Redesigning a minibinder against a zinc ribbon domain-containing protein

The target is a zinc ribbon domain-containing protein from Bacillales: MEKICNVCGENIAKGVFASRIAPVSLAYCESCLSKGAEAYYVVVTTAAISKSENPDFQMEKGLAEILTATLEVTGCTIEQFHEDVEVELQKYLETKK

The starting binder is: HILYFLYRMADKLVNNPGGELAIEASLEMFYERDPGILDEILEYIKEVDPKNKKLIKTVKKIADKIKNQ

This is the structural model for those sequences.
């Protein structure tokens, strides 16, 4: 069965593999695997949960390579990423209560 | 945090091409280690996002498939 990469949305996936940063499995193409890119919303959600546990958390300091590769593959900006992380953080906090 | 993560990832994937396969693969991974996880995630989604009927329906379909394989 043909599977489309969950990271880039363009290439045929090599297979389904566990994410390096989150407890989920996704379809990855060979290009995204080699770059170390992750699905954009996996990166956003990981950052949001990490910030809920440590307000000083910055993806740029701990997982910079994955963030950079993900933004490159998806075309999203760092500003958009920070905005989306805040939205997800608030949703997480509302759900956790 | 695992239930929230599974919920949000499933919600982001449910409308994407190939997204159901990724949801299934993730749920299968946890089901092998904790058979109760499928009921837990379904009940969690119903509690935190009861209006998201497509997600609930999709997760239930996938959970039933995994249990019956």
């Amino acid at each position: 069965m043909e599977k489309i990469c969950n990271v880039c949305g363009e290439n045929i996936a090599k297979g389904v593999f566990a994410s390096r940063i989150a407890p989920v499995s996704l379809a990855y193409c060979e290009s995204c695997l080699s770059k170390g890119a992750e699905a954009y919303y996996v990166v956003v959600t990981t950052a949001a949960i990490s910030k809920s546990e440590n307000p000083d958390f910055q993806m740029e300091k701990g997982l910079a390579e994955i963030l950079t590769a993900t933004l490159e593959v998806t075309g999203c900006t760092i500003e958009q990423f920070h905005e989306d992380v805040e939205v997800e953080l608030q949703k997480y906090l509302e759900t956790k209560k | 945090h695992i239930l929230y993560f599974l919920y949000r990832m499933a919600d982001k994937l449910v409308n994407n091409p190939g997204g159901e396969l990724a949801i299934e693969a993730s749920l299968e991974m946890f089901y092998e280690r904790d058979p109760g996880i499928l009921d837990e995630i379904l009940e969690y989604i119903k509690e935190v996002d009861p209006k998201n009927k497509k997600l609930i329906k999709t997760v239930k379909k996938i959970a039933d498939k995994i249990k019956n394989q």

All structures and changes in binding described here are computed, not measured.

Is the Y4L/L13H design predicted to bind better than the starting binder? Result: no, worse. The binder's Tyr4, in its first helix, hydrogen bonds to the target's Glu88 and Tyr92 backbone and rests against Tyr92 and Thr95, whereas the binder's Leu13 only grazes target Asn6. The variant cannot be placed reliably, and losing the well-connected tyrosine seems the likelier cause.

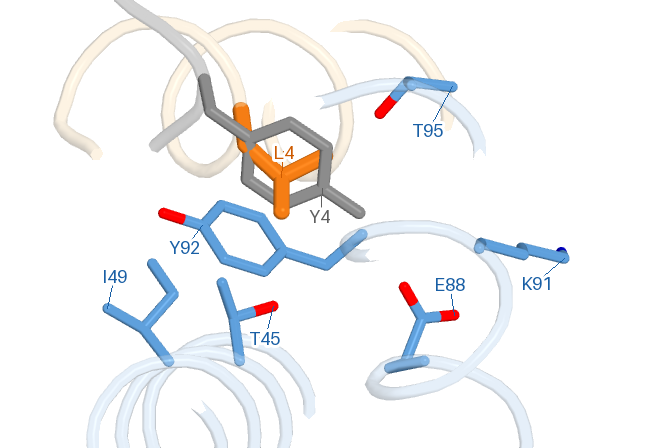
Y4L near target Glu88, Tyr92 and Thr95, with the old side chain gray, the new one orange and target residues blue. In every panel, a dashed line is a polar contact in that particular model; only those that persist from model to model count as bonds in the text.

What is the expected effect of Y4I/M29L on binding? Result: it is expected to weaken it. Again no dependable complex emerges. The binder's Met29, in the second helix, hardly reaches target Ser25, so suspicion falls on position 4, where branched isoleucine offers neither a flat ring nor a hydroxyl.

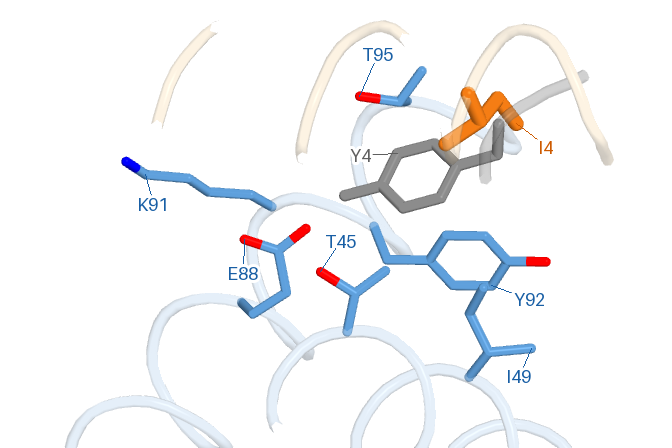
Y4I with target Glu88, Tyr92 and Thr95.

Is the target predicted to be bound less tightly after R8H/A22V? Result: yes, less tightly. The binder's Arg8, in the first helix, forms a salt bridge with target Glu88, though it also lies near the like-charged Lys91. Binder Ala22, in the second helix, only brushes the target. The new binding mode is uncertain, but histidine may be too short and rigid to reach Glu88.

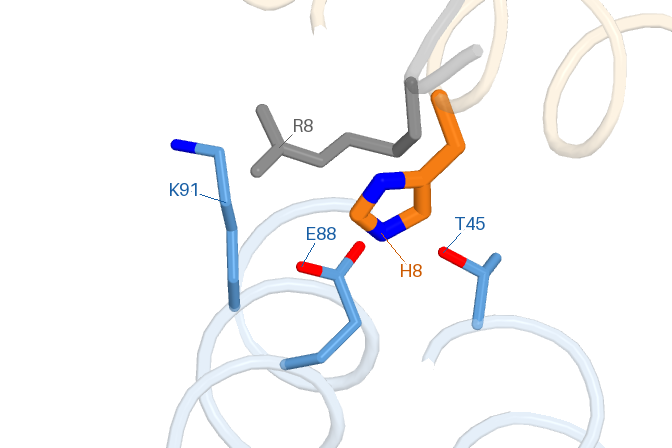
R8H, laid onto the earlier pose, with target Thr45, Glu88 and Lys91.

Would L21W/S26N be a predicted gain or loss? Result: neither. In the binder's second helix, Trp21 leans on target Lys3, which leucine scarcely reached. Binder Asn26 keeps serine's hydrogen bond to the backbone of target Ser25 and adds some packing there. The extra contact brings no evident benefit, so the starting binder remains the best design so far.

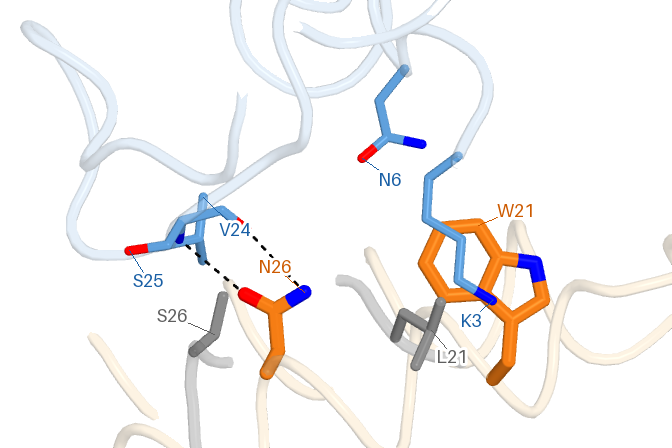
S26N and L21W with target Lys3, Asn6, Val24 and Ser25.

Does Y4H/S26A make a better binder in the model? Result: no, a poorer one, with no trustworthy placement. Histidine is smaller and more polar than the binder's Tyr4, and alanine lacks the hydroxyl that binder Ser26 offers the target backbone. Either loss could matter.

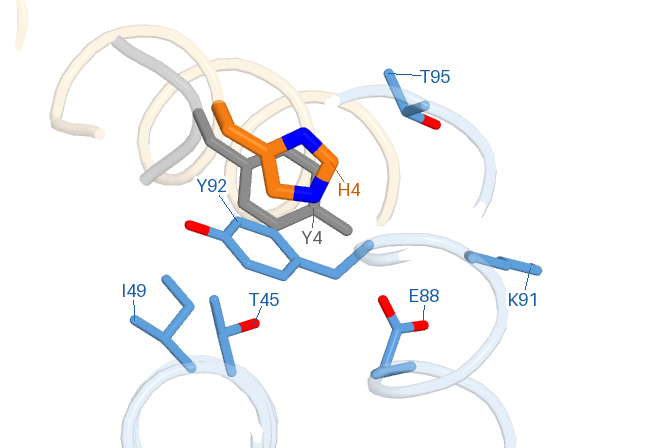
Y4H with target Glu88, Tyr92 and Thr95.

How is H1L/M9L expected to affect binding? Result: no real effect is expected. At the binder's tip, Leu1 stays against target Ile49 but loses histidine's hydrogen bonds to Glu53 and Tyr92. In the first helix, binder Leu9 trades target Val24 and Val42 for Leu26 and Tyr41, and binder Leu13 also reaches Tyr41. Those hydrogen bonds may be dispensable, or the new packing may offset them.

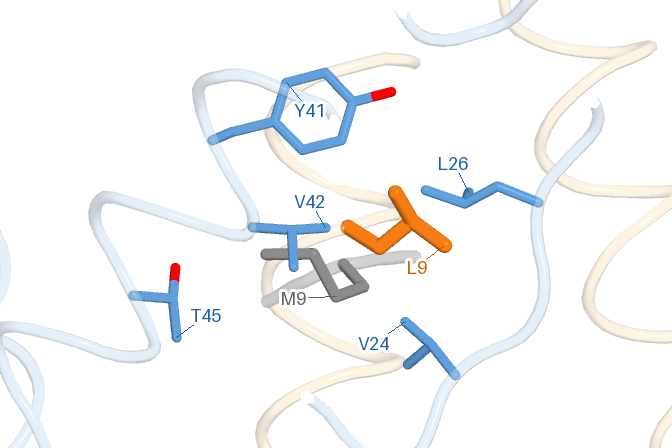
M9L with target Val24, Leu26, Tyr41 and Val42.

Will the modelled grip loosen after K12E/L21F? Result: no, it is about equally tight. Binder residue 12, in the first helix, lies against target Tyr41 with either charge. Binder Phe21 gains contact with target Lys3 and Val16, while binder Arg8 slips off Lys91. Once more, an aromatic residue at position 21 shows no clear advantage.

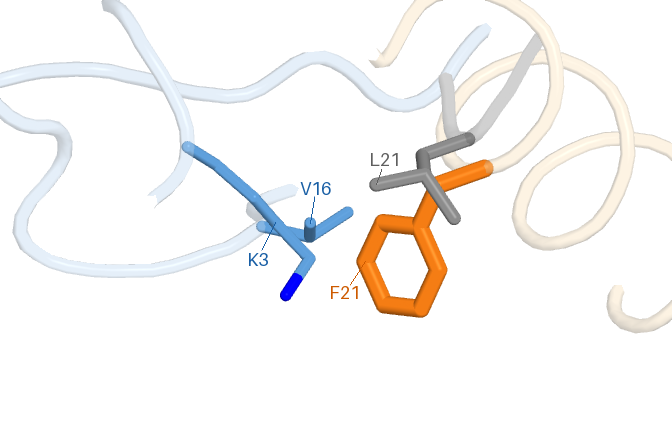
L21F with target Lys3 and Val16.

Is Y4F/A22P a gain or a loss for predicted binding? Result: neither one. Binder Phe4 gives up tyrosine's hydrogen bonds but nestles among target Thr45, Ile49, Lys91 and Tyr92, and binder Pro22 merely skims Asn6. Set beside leucine, isoleucine and histidine, this suggests that a large, six-membered aromatic ring matters more than the hydroxyl.

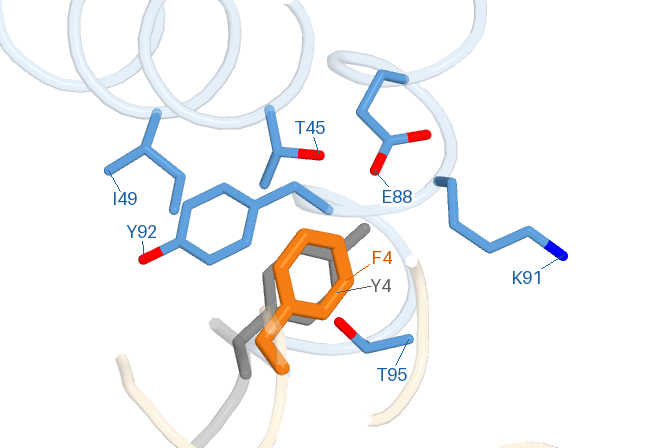
Y4F with target Thr45, Ile49, Lys91 and Tyr92.

Is L13M/A25S predicted to beat the best design so far? Result: no, they are on par. Binder Met13 makes no lasting contact, but binder Ser25, in the second helix, hydrogen bonds to target Lys3, and binder Met29 finds Val16. Meanwhile, the binder's Ile2 and Phe30 leave target Pro23 and its Met9 leaves Val24, so gains and losses may cancel.

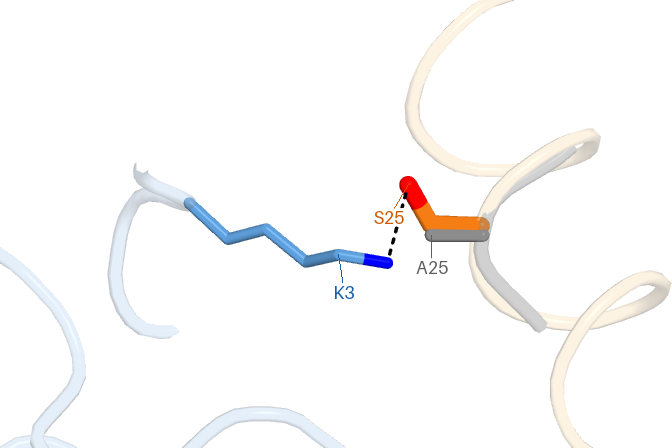
A25S with target Lys3, the old binder laid onto the new pose.

What should Y4F/Y7F do to binding? Result: it is expected to leave it much the same. Binder Phe4 settles as before. Binder Tyr7, in the same helix, only grazes target Lys91, so little is at stake when Phe7 loses that touch.

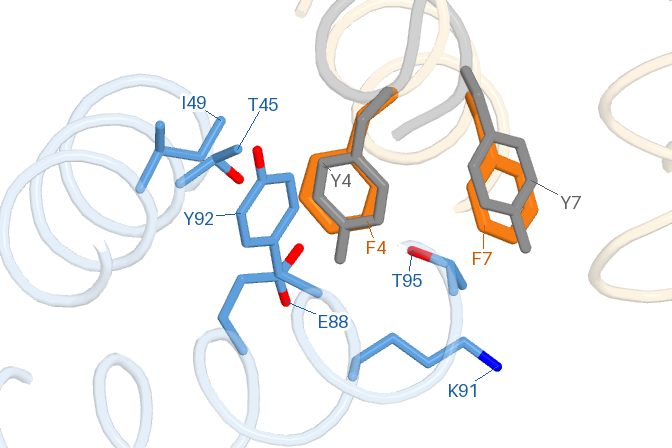
Y4F and Y7F with target Thr45, Ile49, Lys91 and Tyr92.

Is binding predicted to be looser after Y4F/K61E? Result: no, about as tight. Binder residue 61, in the fourth helix, has no steady contact with the target in either form. That makes this the cleanest sign that phenylalanine can stand in for the binder's Tyr4.

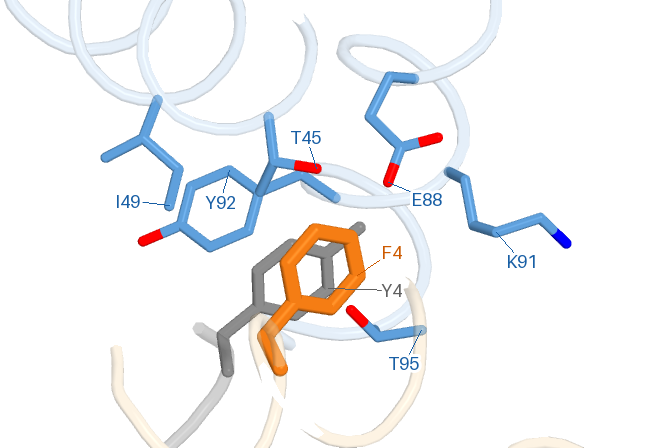
Y4F with target Thr45, Ile49, Lys91 and Tyr92.

Would L21E/F30N be a computed gain or loss? Result: a gain. Binder Glu21 forms a salt bridge with target Lys3, answering its charge as leucine, tryptophan and phenylalanine cannot. Further along the second helix, binder Asn30 hydrogen bonds to the backbone of target Pro23, and binder Met29 takes over the packing that Phe30 supplied there. Either substitution may be responsible, and both are carried forward in the new best design so far.

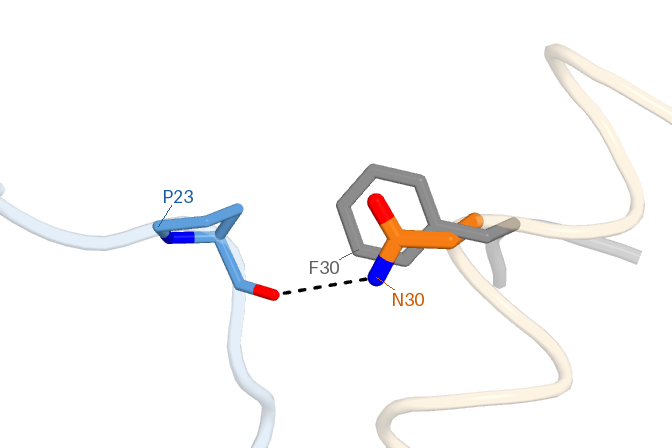
F30N with target Pro23.

Is K12R/G18R predicted to improve on this design? Result: no, they are level. Binder Arg12 stays against target Tyr41 and adds hydrogen bonds to its backbone and to Thr45, plus a salt bridge with Glu88. Arg18, in a binder loop, reaches target Ile4, while binder Met9 loses Tyr41. The contacts do not explain why so much extra bonding yields nothing.

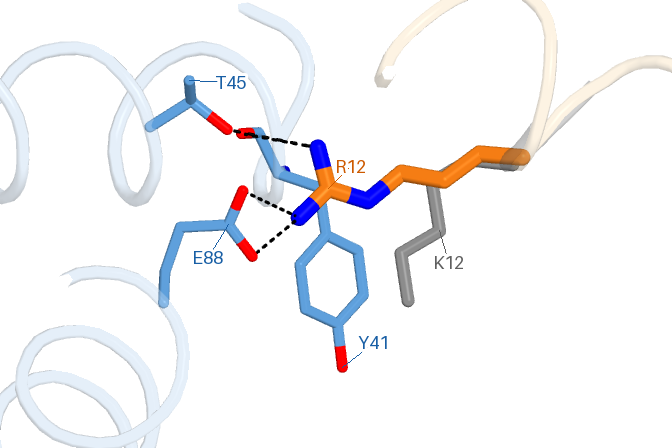
K12R with target Tyr41, Thr45 and Glu88.

What effect is expected from I2V/M9P? Result: diminished binding. The binder's Ile2 covers target Pro23, and its Met9 sits among Val24, Tyr41 and Val42. The variant has no convincing bound arrangement. Since leucine is tolerated at position 9, proline probably disrupts the first helix, though the shorter valine could contribute.

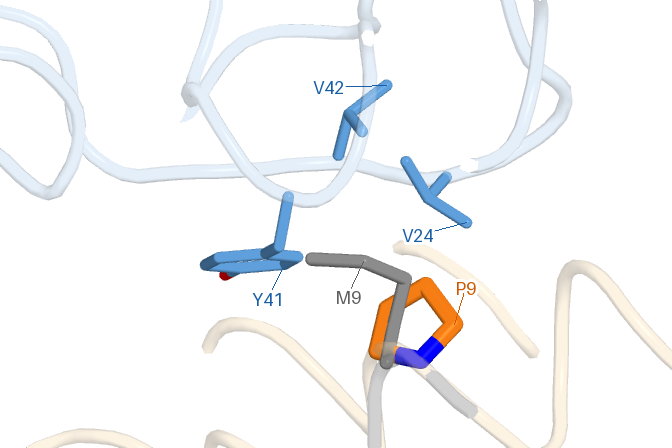
M9P with target Val24, Tyr41 and Val42.

Will the target be held less tightly after R8H/S26A, according to the model? Result: yes, and the complex becomes uncertain. The binder loses both the arginine that pairs with target Glu88 and the serine that touches Val24 and bonds to the Ser25 backbone. Each substitution has appeared in an earlier weaker design, but never alone, so the blame cannot be divided.

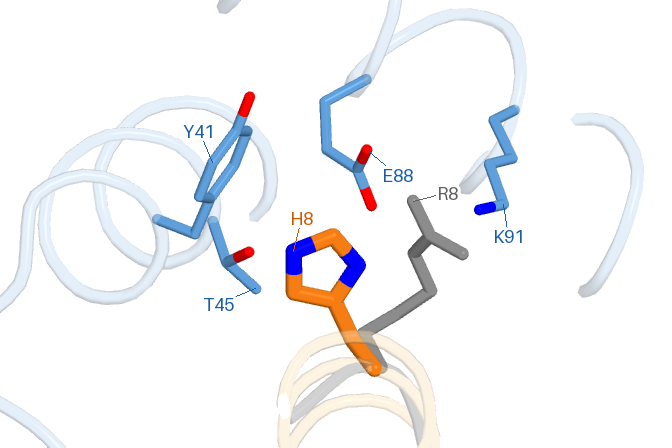
R8H with target Tyr41, Thr45, Glu88 and Lys91.

Is R8Q/A22V a predicted gain or loss? Result: a gain. Binder Gln8 replaces the salt bridge with hydrogen bonds to target Thr45 and Glu88, lies against Tyr41 and no longer puts a positive charge beside Lys91. Binder Val22 fills in against target Leu26, although the binder's Tyr4 and Met9 lose touch with Ile49 and Tyr41, respectively. The same valine accompanies histidine in the weaker R8H/A22V design, suggesting that position 8 prefers a flexible polar side chain. Both substitutions join the best design so far.

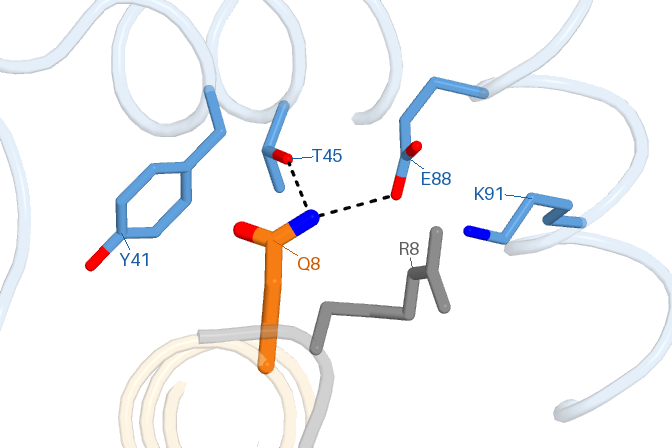
R8Q with target Tyr41, Thr45, Glu88 and Lys91.

Is the Y44F/E47K design predicted to be a better binder? Result: yes, far better, and both substitutions are kept. In the binder's third helix, Phe44 packs against target Thr95 where tyrosine made a hydrogen bond. Binder Lys47 lightly touches target Thr95 and Lys97, whereas glutamate had no steady partner. Nonpolar packing may suit Thr95, but these modest changes do not explain so large an improvement.

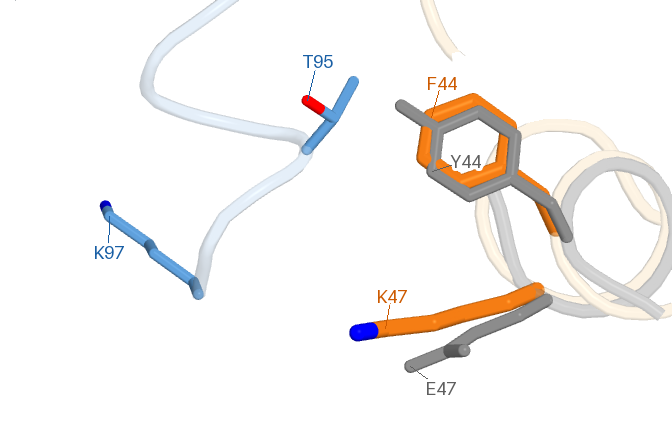
Y44F and E47K with target Thr95 and Lys97.

The best design overall combines R8Q/L21E/A22V/F30N/Y44F/E47K and is predicted to bind far better than the start, with a confidently modelled interface: HILYFLYQMADKLVNNPGGEEVIEASLEMNYERDPGILDEILEFIKKVDPKNKKLIKTVKKIADKIKNQ

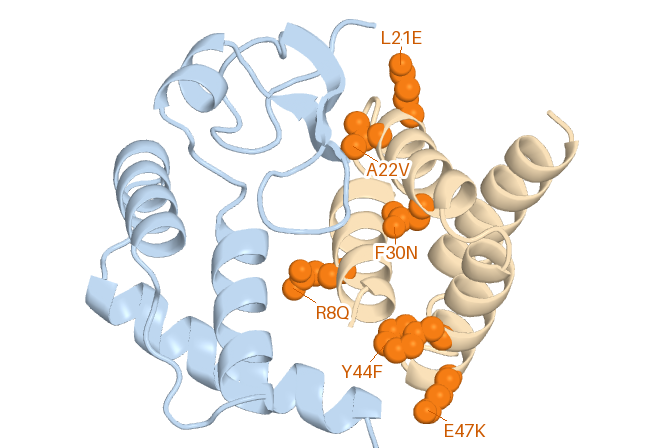
The final complex, target pale blue and binder pale orange, with side chains that differ from the start as orange spheres.

For this target, the predictions favor an intact first binder helix with tyrosine or phenylalanine at position 4, against target Thr45 and Tyr92, and glutamine at 8, bonding to Thr45 and Glu88. Hydrophobic binder residues at 2, 5 and 9 cover target Pro23, Val24 and Ile49, though Phe5 is never varied. Along the binder's second helix, they favor glutamate at 21 for target Lys3, valine at 22 for Leu26, and small polar residues at 26 and 30 for the backbone of Ser25 and Pro23. In the third, binder Phe44 and Val48 meet target Thr95, with Lys47 nearby.

The predictions disfavor designs with leucine, isoleucine or histidine at binder position 4, histidine at 8, proline at 9 or alanine at 26, and show no reward for aromatic bulk at 21. Because the substitutions all come in pairs, each single-position preference remains an inference.